The penicillinase repressor, a bacterial protein, poses a problem of mixed chemistry. The site considered here is mostly helical, and its methionines, leucines and phenylalanines lie among acidic and basic side chains. A binder has to cover the nonpolar surface while leaving the charged groups with either a partner or access to water.

Target sequence: MPQLKESELEVLRILWEQGPQKPAEIQEQFAWIIENGTLRSVLRGLVESGHATREKQGKAYFYRASASKRNMLSKMFRRMADVFTGGSPAELITQLVQAEKLSPDEIEQLRQIAQDEPKRPKKKQRK

The starting design, a helical minibinder of 75 residues: SNKKDRRMLRILIAIYRRIMRADISPEDRSELMHFSYLLFSSFLDELERDDGADSEIVERAERLLEEMRRYMRRQ

This is the structural model for those sequences.
Amino acid sequence: MPQLKESELEVLRILWEQGPQKPAEIQEQFAWIIENGTLRSVLRGLVESGHATREKQGKAYFYRASASKRNMLSKMFRRMADVFTGGSPAELITQLVQAEKLSPDEIEQLRQIAQDEPKRPKKKQRK
Amino acid sequence: SNKKDRRMLRILIAIYRRIMRADISPEDRSELMHFSYLLFSSFLDELERDDGADSEIVERAERLLEEMRRYMRRQ
């Protein structure tokens, strides 16, 4: 997955929380000041890379995130494992536990994040 | 619950600290910092929607998120 810049991730955060948004609405919700031209360039790049789509409704374009938040979090954890351990999620969890003395409950939460598809308790109907 | 929120905050801080302290390429550090920012932002959004969330946890999360933003802007 190509590297995303902080502005691209901020757009995706806003779209995940708010659903489809016009550029002016996205600009208003940015955690920092972003110029209109910069925002439009970011949106174009997200559409070109497939991380967002846009639809015309009336005279305005609305942007929507293509990737789910959970999918991105799983990809982030796999990427961390690649960088820190050569691809071992179990070793990454071990490194984090050693650094911060995580509890068994915290270790289980880390394992949930590490899965390709986030899985709540397997007791639910998942099939 | 506030116990689950504290646990998640500790996990996110551990991730942040590992990324910042690791001997990795600037490109890898930037990528991982942006992903961790996304995780932290999502966590803060959930806390702010929860009227019962511990204000200390919210404040700690806000400060760390701002630190992450400052880091990303300097890159």

All structures and changes in binding came from computation, and none was measured experimentally. Each step edited the best design so far, called the reference, and was compared with it.

The first step, R18S in binder helix 1, was predicted to be damaging. The arginine had lain against target F84 and L96 and hydrogen-bonded to target Q95. The serine could not be placed reliably, but it is presumably too short for either job. The starting design remained the reference.

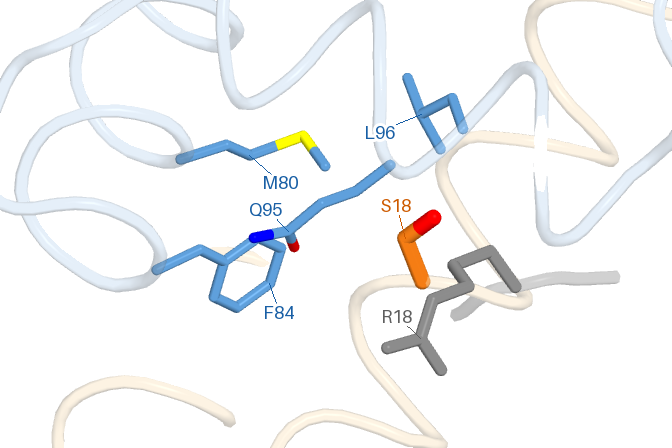
R18S near target M80, F84, Q95 and L96, with the old side chain in gray, the new one in orange and target residues in blue. These views use one predicted model apiece and draw its polar contacts as dashes; the description keeps to bonds found in a majority of the models.

L32F, in helix 2, was predicted to be advantageous and was carried forward. Phenylalanine touched the same target residues as leucine: R79, M80, V83 and F84. Binder I19 also gained contact with target M80, while F35 and S42 lost their packing against target M72 and K69, respectively. The larger ring probably filled this mostly nonpolar patch more completely.

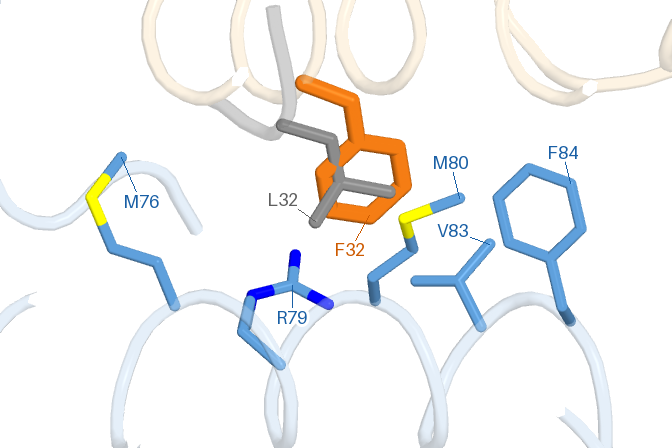
L32F among target M76, R79, M80, V83 and F84.

With H34A in helix 2, the design was expected to be a much stronger binder, and it became the reference. Histidine had hydrogen-bonded to target E6 and packed against E6 and L9, whereas alanine only grazed target L4, L9 and M76. Elsewhere, binder M8, I15 and Y37 picked up target Q109, L96 and L9, respectively, although packing on target R13 and the salt bridge from D28 to target R79 disappeared. Removing the ring may have let the helices settle better. A residue can make hydrogen bonds and still be in the way.

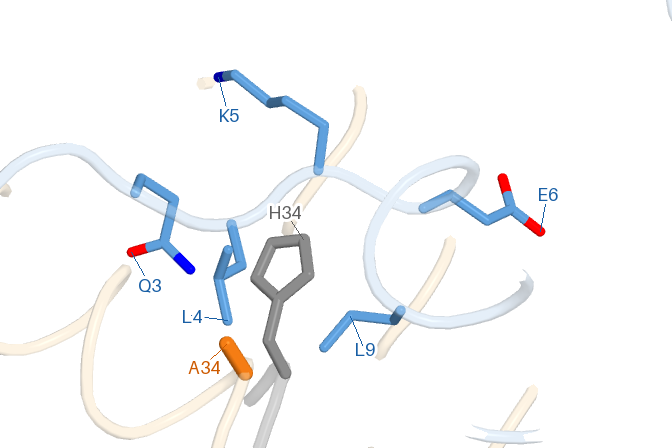
H34A beside target Q3, L4, K5, E6 and L9.

R7A, in helix 1, was predicted to be tolerated, with no gain, so the reference stood. Arginine had rested on target D105 and E106, and alanine retained only E106. Binder R10 also lost its hydrogen bond to the backbone of target K101. The long side chain at position 7 apparently contributed little.

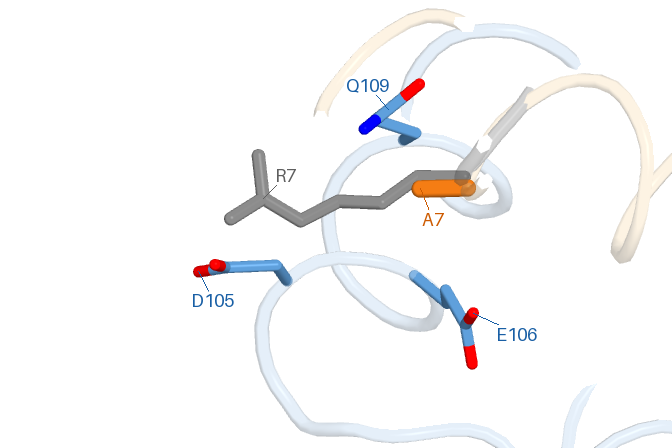
R7A with target D105, E106 and Q109.

Predicted binding was likewise about unchanged by R69M in helix 3, and the edit was not kept. Methionine preserved the packing against target E6 but could not form arginine's salt bridge. That ion pair may have been dispensable because binder R73 also paired with the same glutamate.

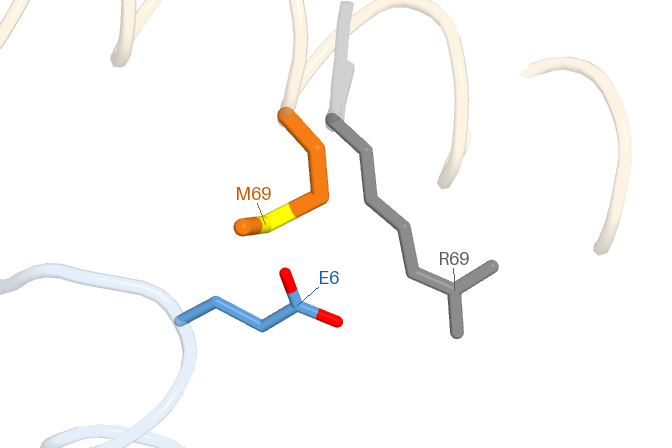
R69M next to target E6.

The next step, R10L in helix 1, was expected to give a weaker binder and was set aside. Arginine had formed a salt bridge with target E106, packed against it, and donated a hydrogen bond to the backbone of target K101. Leucine has neither a charge nor a side-chain donor, which probably explains why it found no lasting contact.

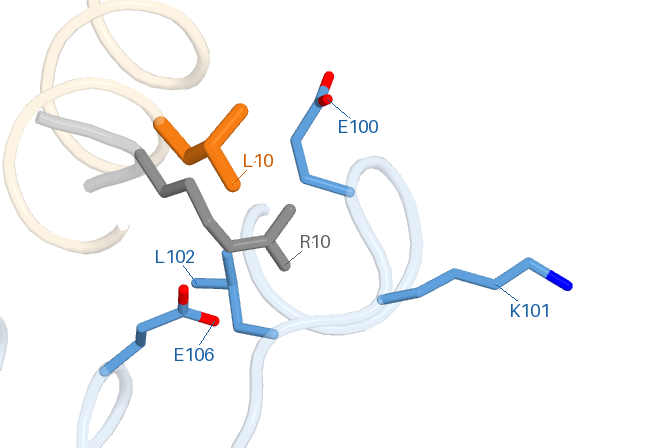
R10L and target E100, K101, L102 and E106.

R18I in helix 1 and R49K in helix 2 were together predicted to be damaging, and neither was kept. Isoleucine still touched target F84 and L96 but gave up target M80 and the hydrogen bond to Q95. Lysine maintained the salt bridge to target E17, though binder E46 now lay near that like charge. The losses at position 18 are a plausible cause, but the edits were not separated.

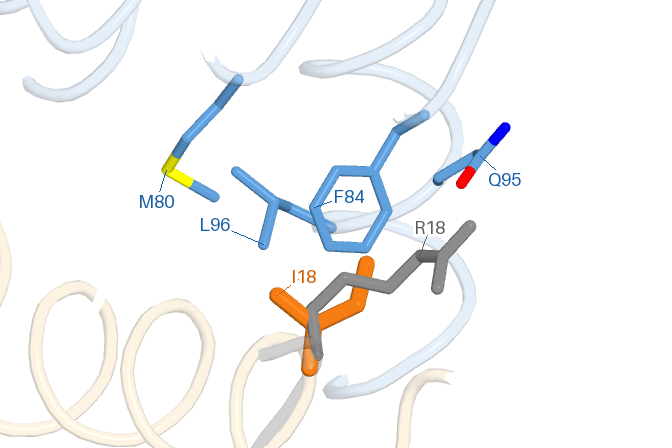
R18I against target M80, F84, Q95 and L96.

A weaker binder was also expected from R73N in helix 3, so arginine stayed. Its salt bridge with target E6 became a hydrogen bond from a neutral amide, and binder I15 lost target L96. Charge or reach seemed to matter more here than at position 69, although both faced the same glutamate.

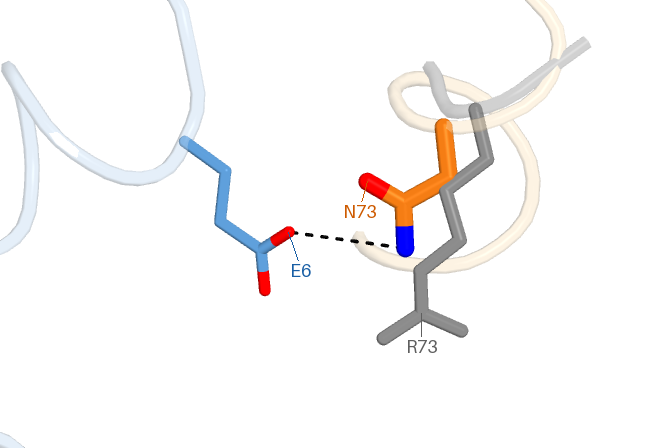
R73N next to target E6.

R10Y, in helix 1, was predicted to be damaging and was discarded. Tyrosine held no consistent contact, forfeiting arginine's links to target E106 and the K101 backbone. Helix 3 gained some packing on target E6 and W32, but binder R69 lost its salt bridge. Since leucine had also fallen short, position 10 appeared to need arginine's polar chemistry more than bulk.

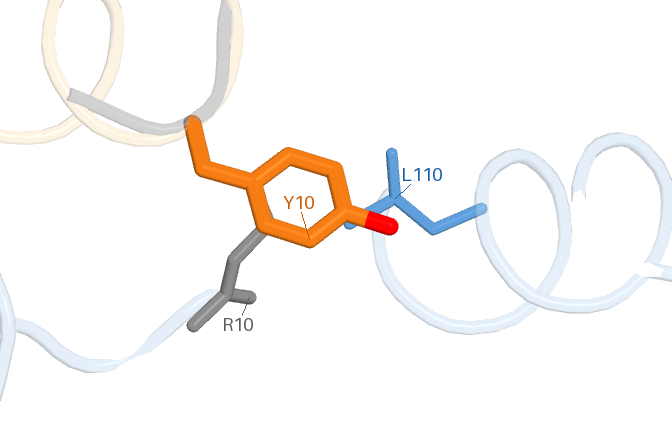
R10Y with target L110, the old binder superimposed on the new pose.

Combining M8T in helix 1 with L39V in helix 2 was expected to give a weaker binder, and the reference was retained. Threonine replaced methionine's packing on target Q109 with a hydrogen bond, and valine still touched target L73. Binder I15 and R18 lost target L96 and M80, respectively. Both new residues are shorter and β-branched, a shape that helices generally disfavor, so either could have been responsible.

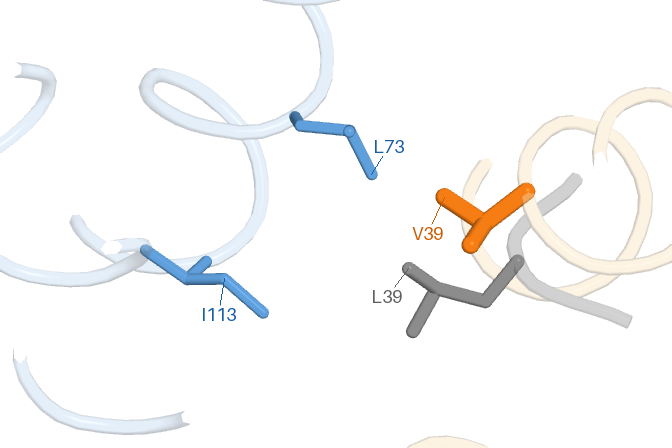
L39V near target L73 and I113.

The pair M8F and I15F, both in helix 1, was predicted to be damaging and was dropped. F8 stayed on target Q109, while F15 kept target M80 but lost L96. Binder R7, R18 and L38 also shed contacts, though S41 gained one with target R13. One or both rings may have been too bulky for the neighboring side chains to seat properly.

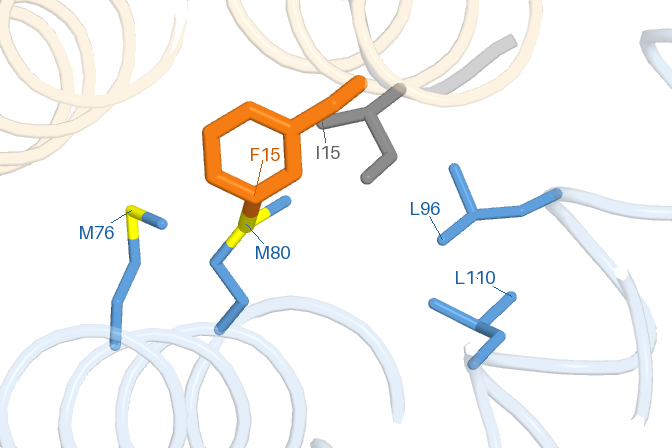
I15F among target M76, M80, L96 and L110.

With E31A in helix 2, the design was expected to be a weaker binder than the reference. Glutamate had formed a salt bridge with target R79, whereas alanine merely brushed target M1 and Q3. Binder R69 also let go of target E6. The loss of these ion pairs was the likely cost, and the edit was not adopted.

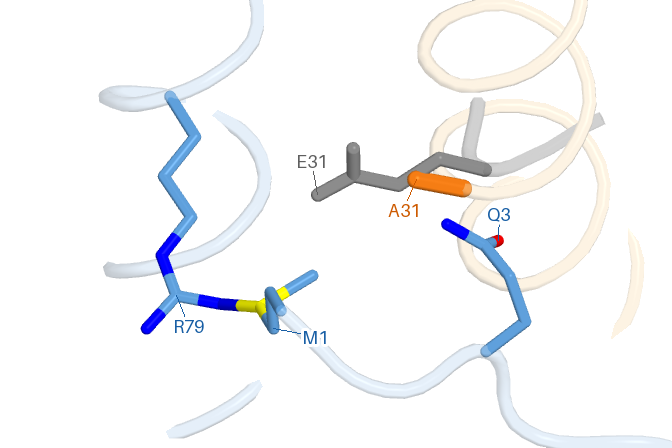
E31A with target M1, Q3 and R79.

E31L, at the same position, was also predicted to be damaging, so glutamate stayed. Leucine did pack against target R79, but could not pair with its charge. Binder R69 again lost its salt bridge, and gains elsewhere, including a hydrogen bond from Y37 to target E10, did not compensate. Together, the two edits suggested that position 31 contributed through its negative charge.

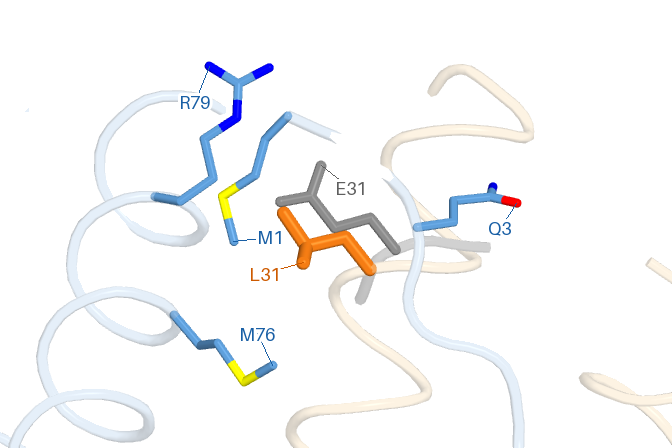
E31L with target M1, Q3, M76 and R79.

Y37Q, in helix 2, was predicted to be tolerated but did not displace the reference. Tyrosine's packing on target L9 was exchanged for a hydrogen bond to target E6. Binder D28 regained its salt bridge with target R79, while L38, S42 and R69 lost some packing. The gains and losses seem to have roughly canceled.

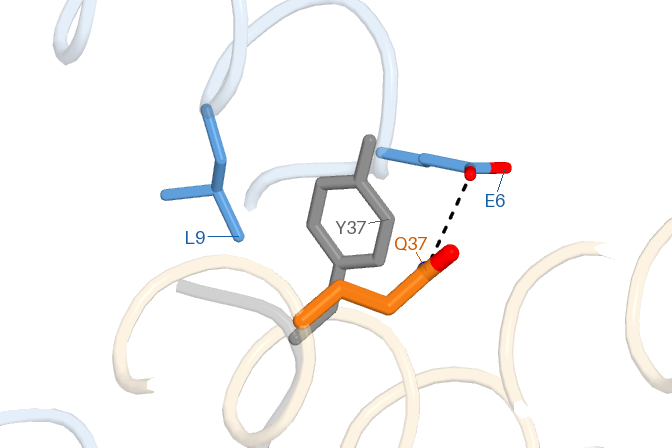
Y37Q beside target E6 and L9.

L39Q, also in helix 2, was expected to make a weaker binder and was left behind. Glutamine touched target L73 just as leucine had, so the local contact alone did not explain the result. A polar amide is probably a poor partner for that nonpolar surface. Along helix 1, binder M8, R10 and I15 also lost contacts, although R7 gained a hydrogen bond to target Q109.

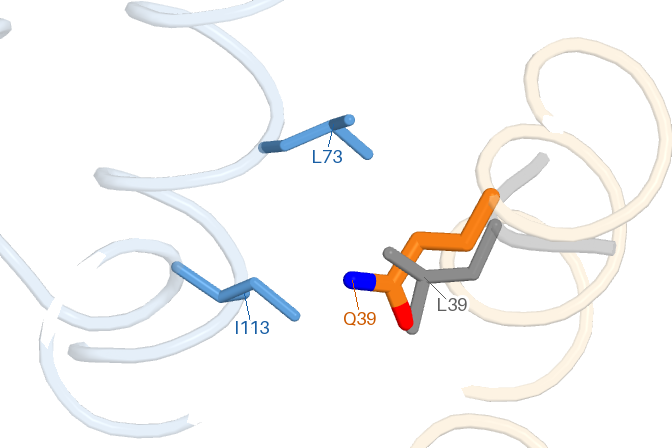
L39Q near target L73 and I113.

Made together, R18Y in helix 1 and R73A in helix 3 were predicted to be damaging, and the reference stood. Tyrosine kept the hydrogen bond to target Q95 and lay against target F84, L92, Q95 and L96, but both it and binder I15 lost target M80. Alanine gave up the salt bridge to target E6. Given the earlier R73N result, that loss might have sufficed, leaving tyrosine's own effect unknown.

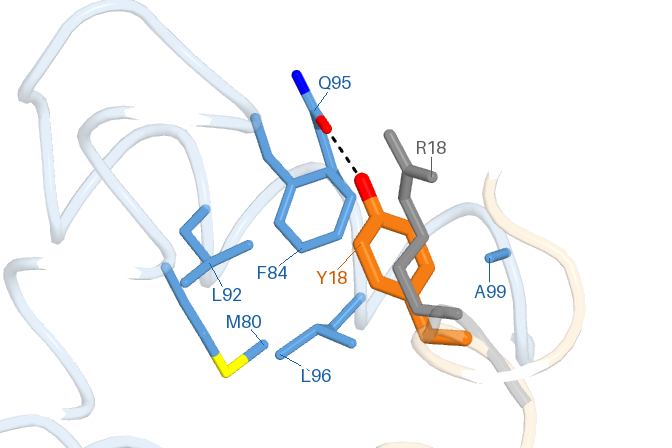
R18Y among target M80, F84, L92, Q95, L96 and A99.

R18K on its own was predicted to be tolerated, with too little difference to change the reference. Lysine reproduced arginine's packing on target M80, F84 and L96 and its hydrogen bond to target Q95. Both residues carry a long aliphatic stem and a charged, hydrogen-donating tip, a combination that seems suited to the border between nonpolar and polar surface.

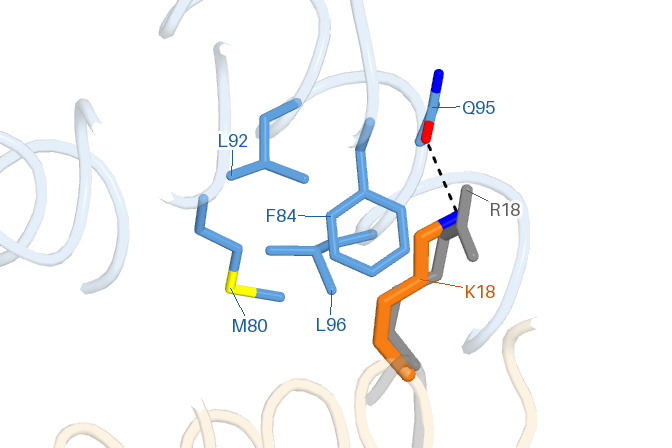
R18K among target M80, F84, L92, Q95 and L96.

I11V in helix 1 and D28N in helix 2 were jointly predicted to be advantageous, and both were carried forward. Valine kept isoleucine's contacts with target E106 and L110 but released Q109. Aspartate had scarcely reached target V83, whereas asparagine packed against it and hydrogen-bonded to target R79. Binder A14 also gained target L102. A closer fit of helix 1, the new amide contacts, or both could account for the gain.

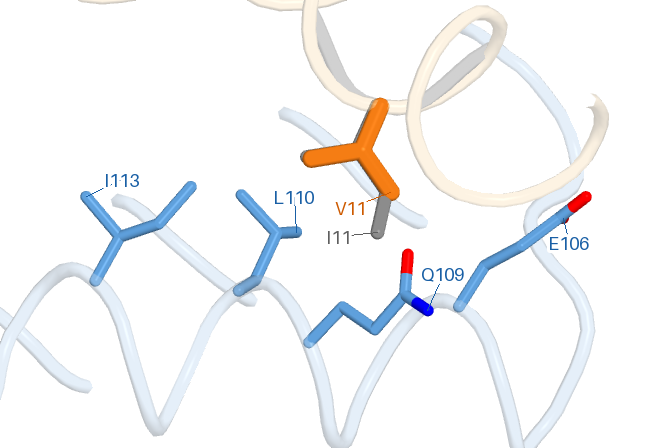
I11V beside target E106, Q109, L110 and I113.

That design was the best overall. It carried I11V, D28N, L32F and H34A, had a confidently modelled interface, and was expected to be a much stronger binder than the starting design.

Final sequence: SNKKDRRMLRVLIAIYRRIMRADISPENRSEFMAFSYLLFSSFLDELERDDGADSEIVERAERLLEEMRRYMRRQ

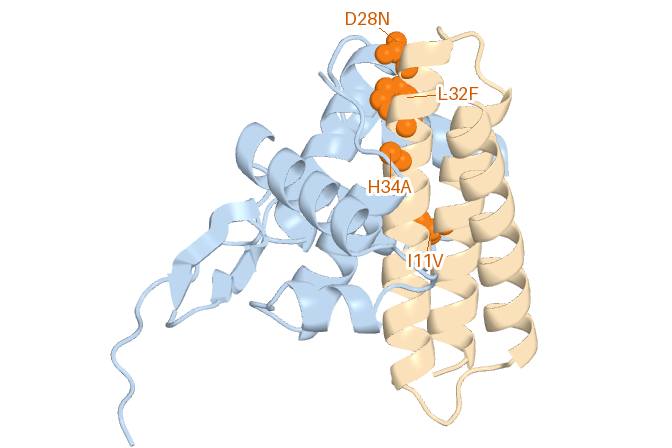
The final complex, with the target in pale blue, the binder in pale orange and side chains that differ from the start as orange spheres.

For this target, the predictions favored a nonpolar center with side chains of carefully matched size. Binder I15, I19, F32, F35, L38 and L39 covered the surface around target L73, M76, M80 and F84. Phenylalanine was preferred to leucine at position 32, and the largest gain came from a small residue, alanine, at position 34 opposite target L9. V11 and N28 were favored as a pair.

Around that center, the predictions favored particular charged partners: binder R10 for target E106 and the nearby backbone, E31 for target R79, and R73 for target E6. Position 18 did best with arginine or lysine, able to cross target F84 and L96 and reach Q95. Binder positions 7, 37 and 69 each accepted the substitution tried. The predictions argued against uncharged replacements at 10, 31 and 73, serine at 18, histidine at 34 and a polar amide at 39, as well as paired phenylalanines at 8 and 15 or paired β-branched residues at 8 and 39.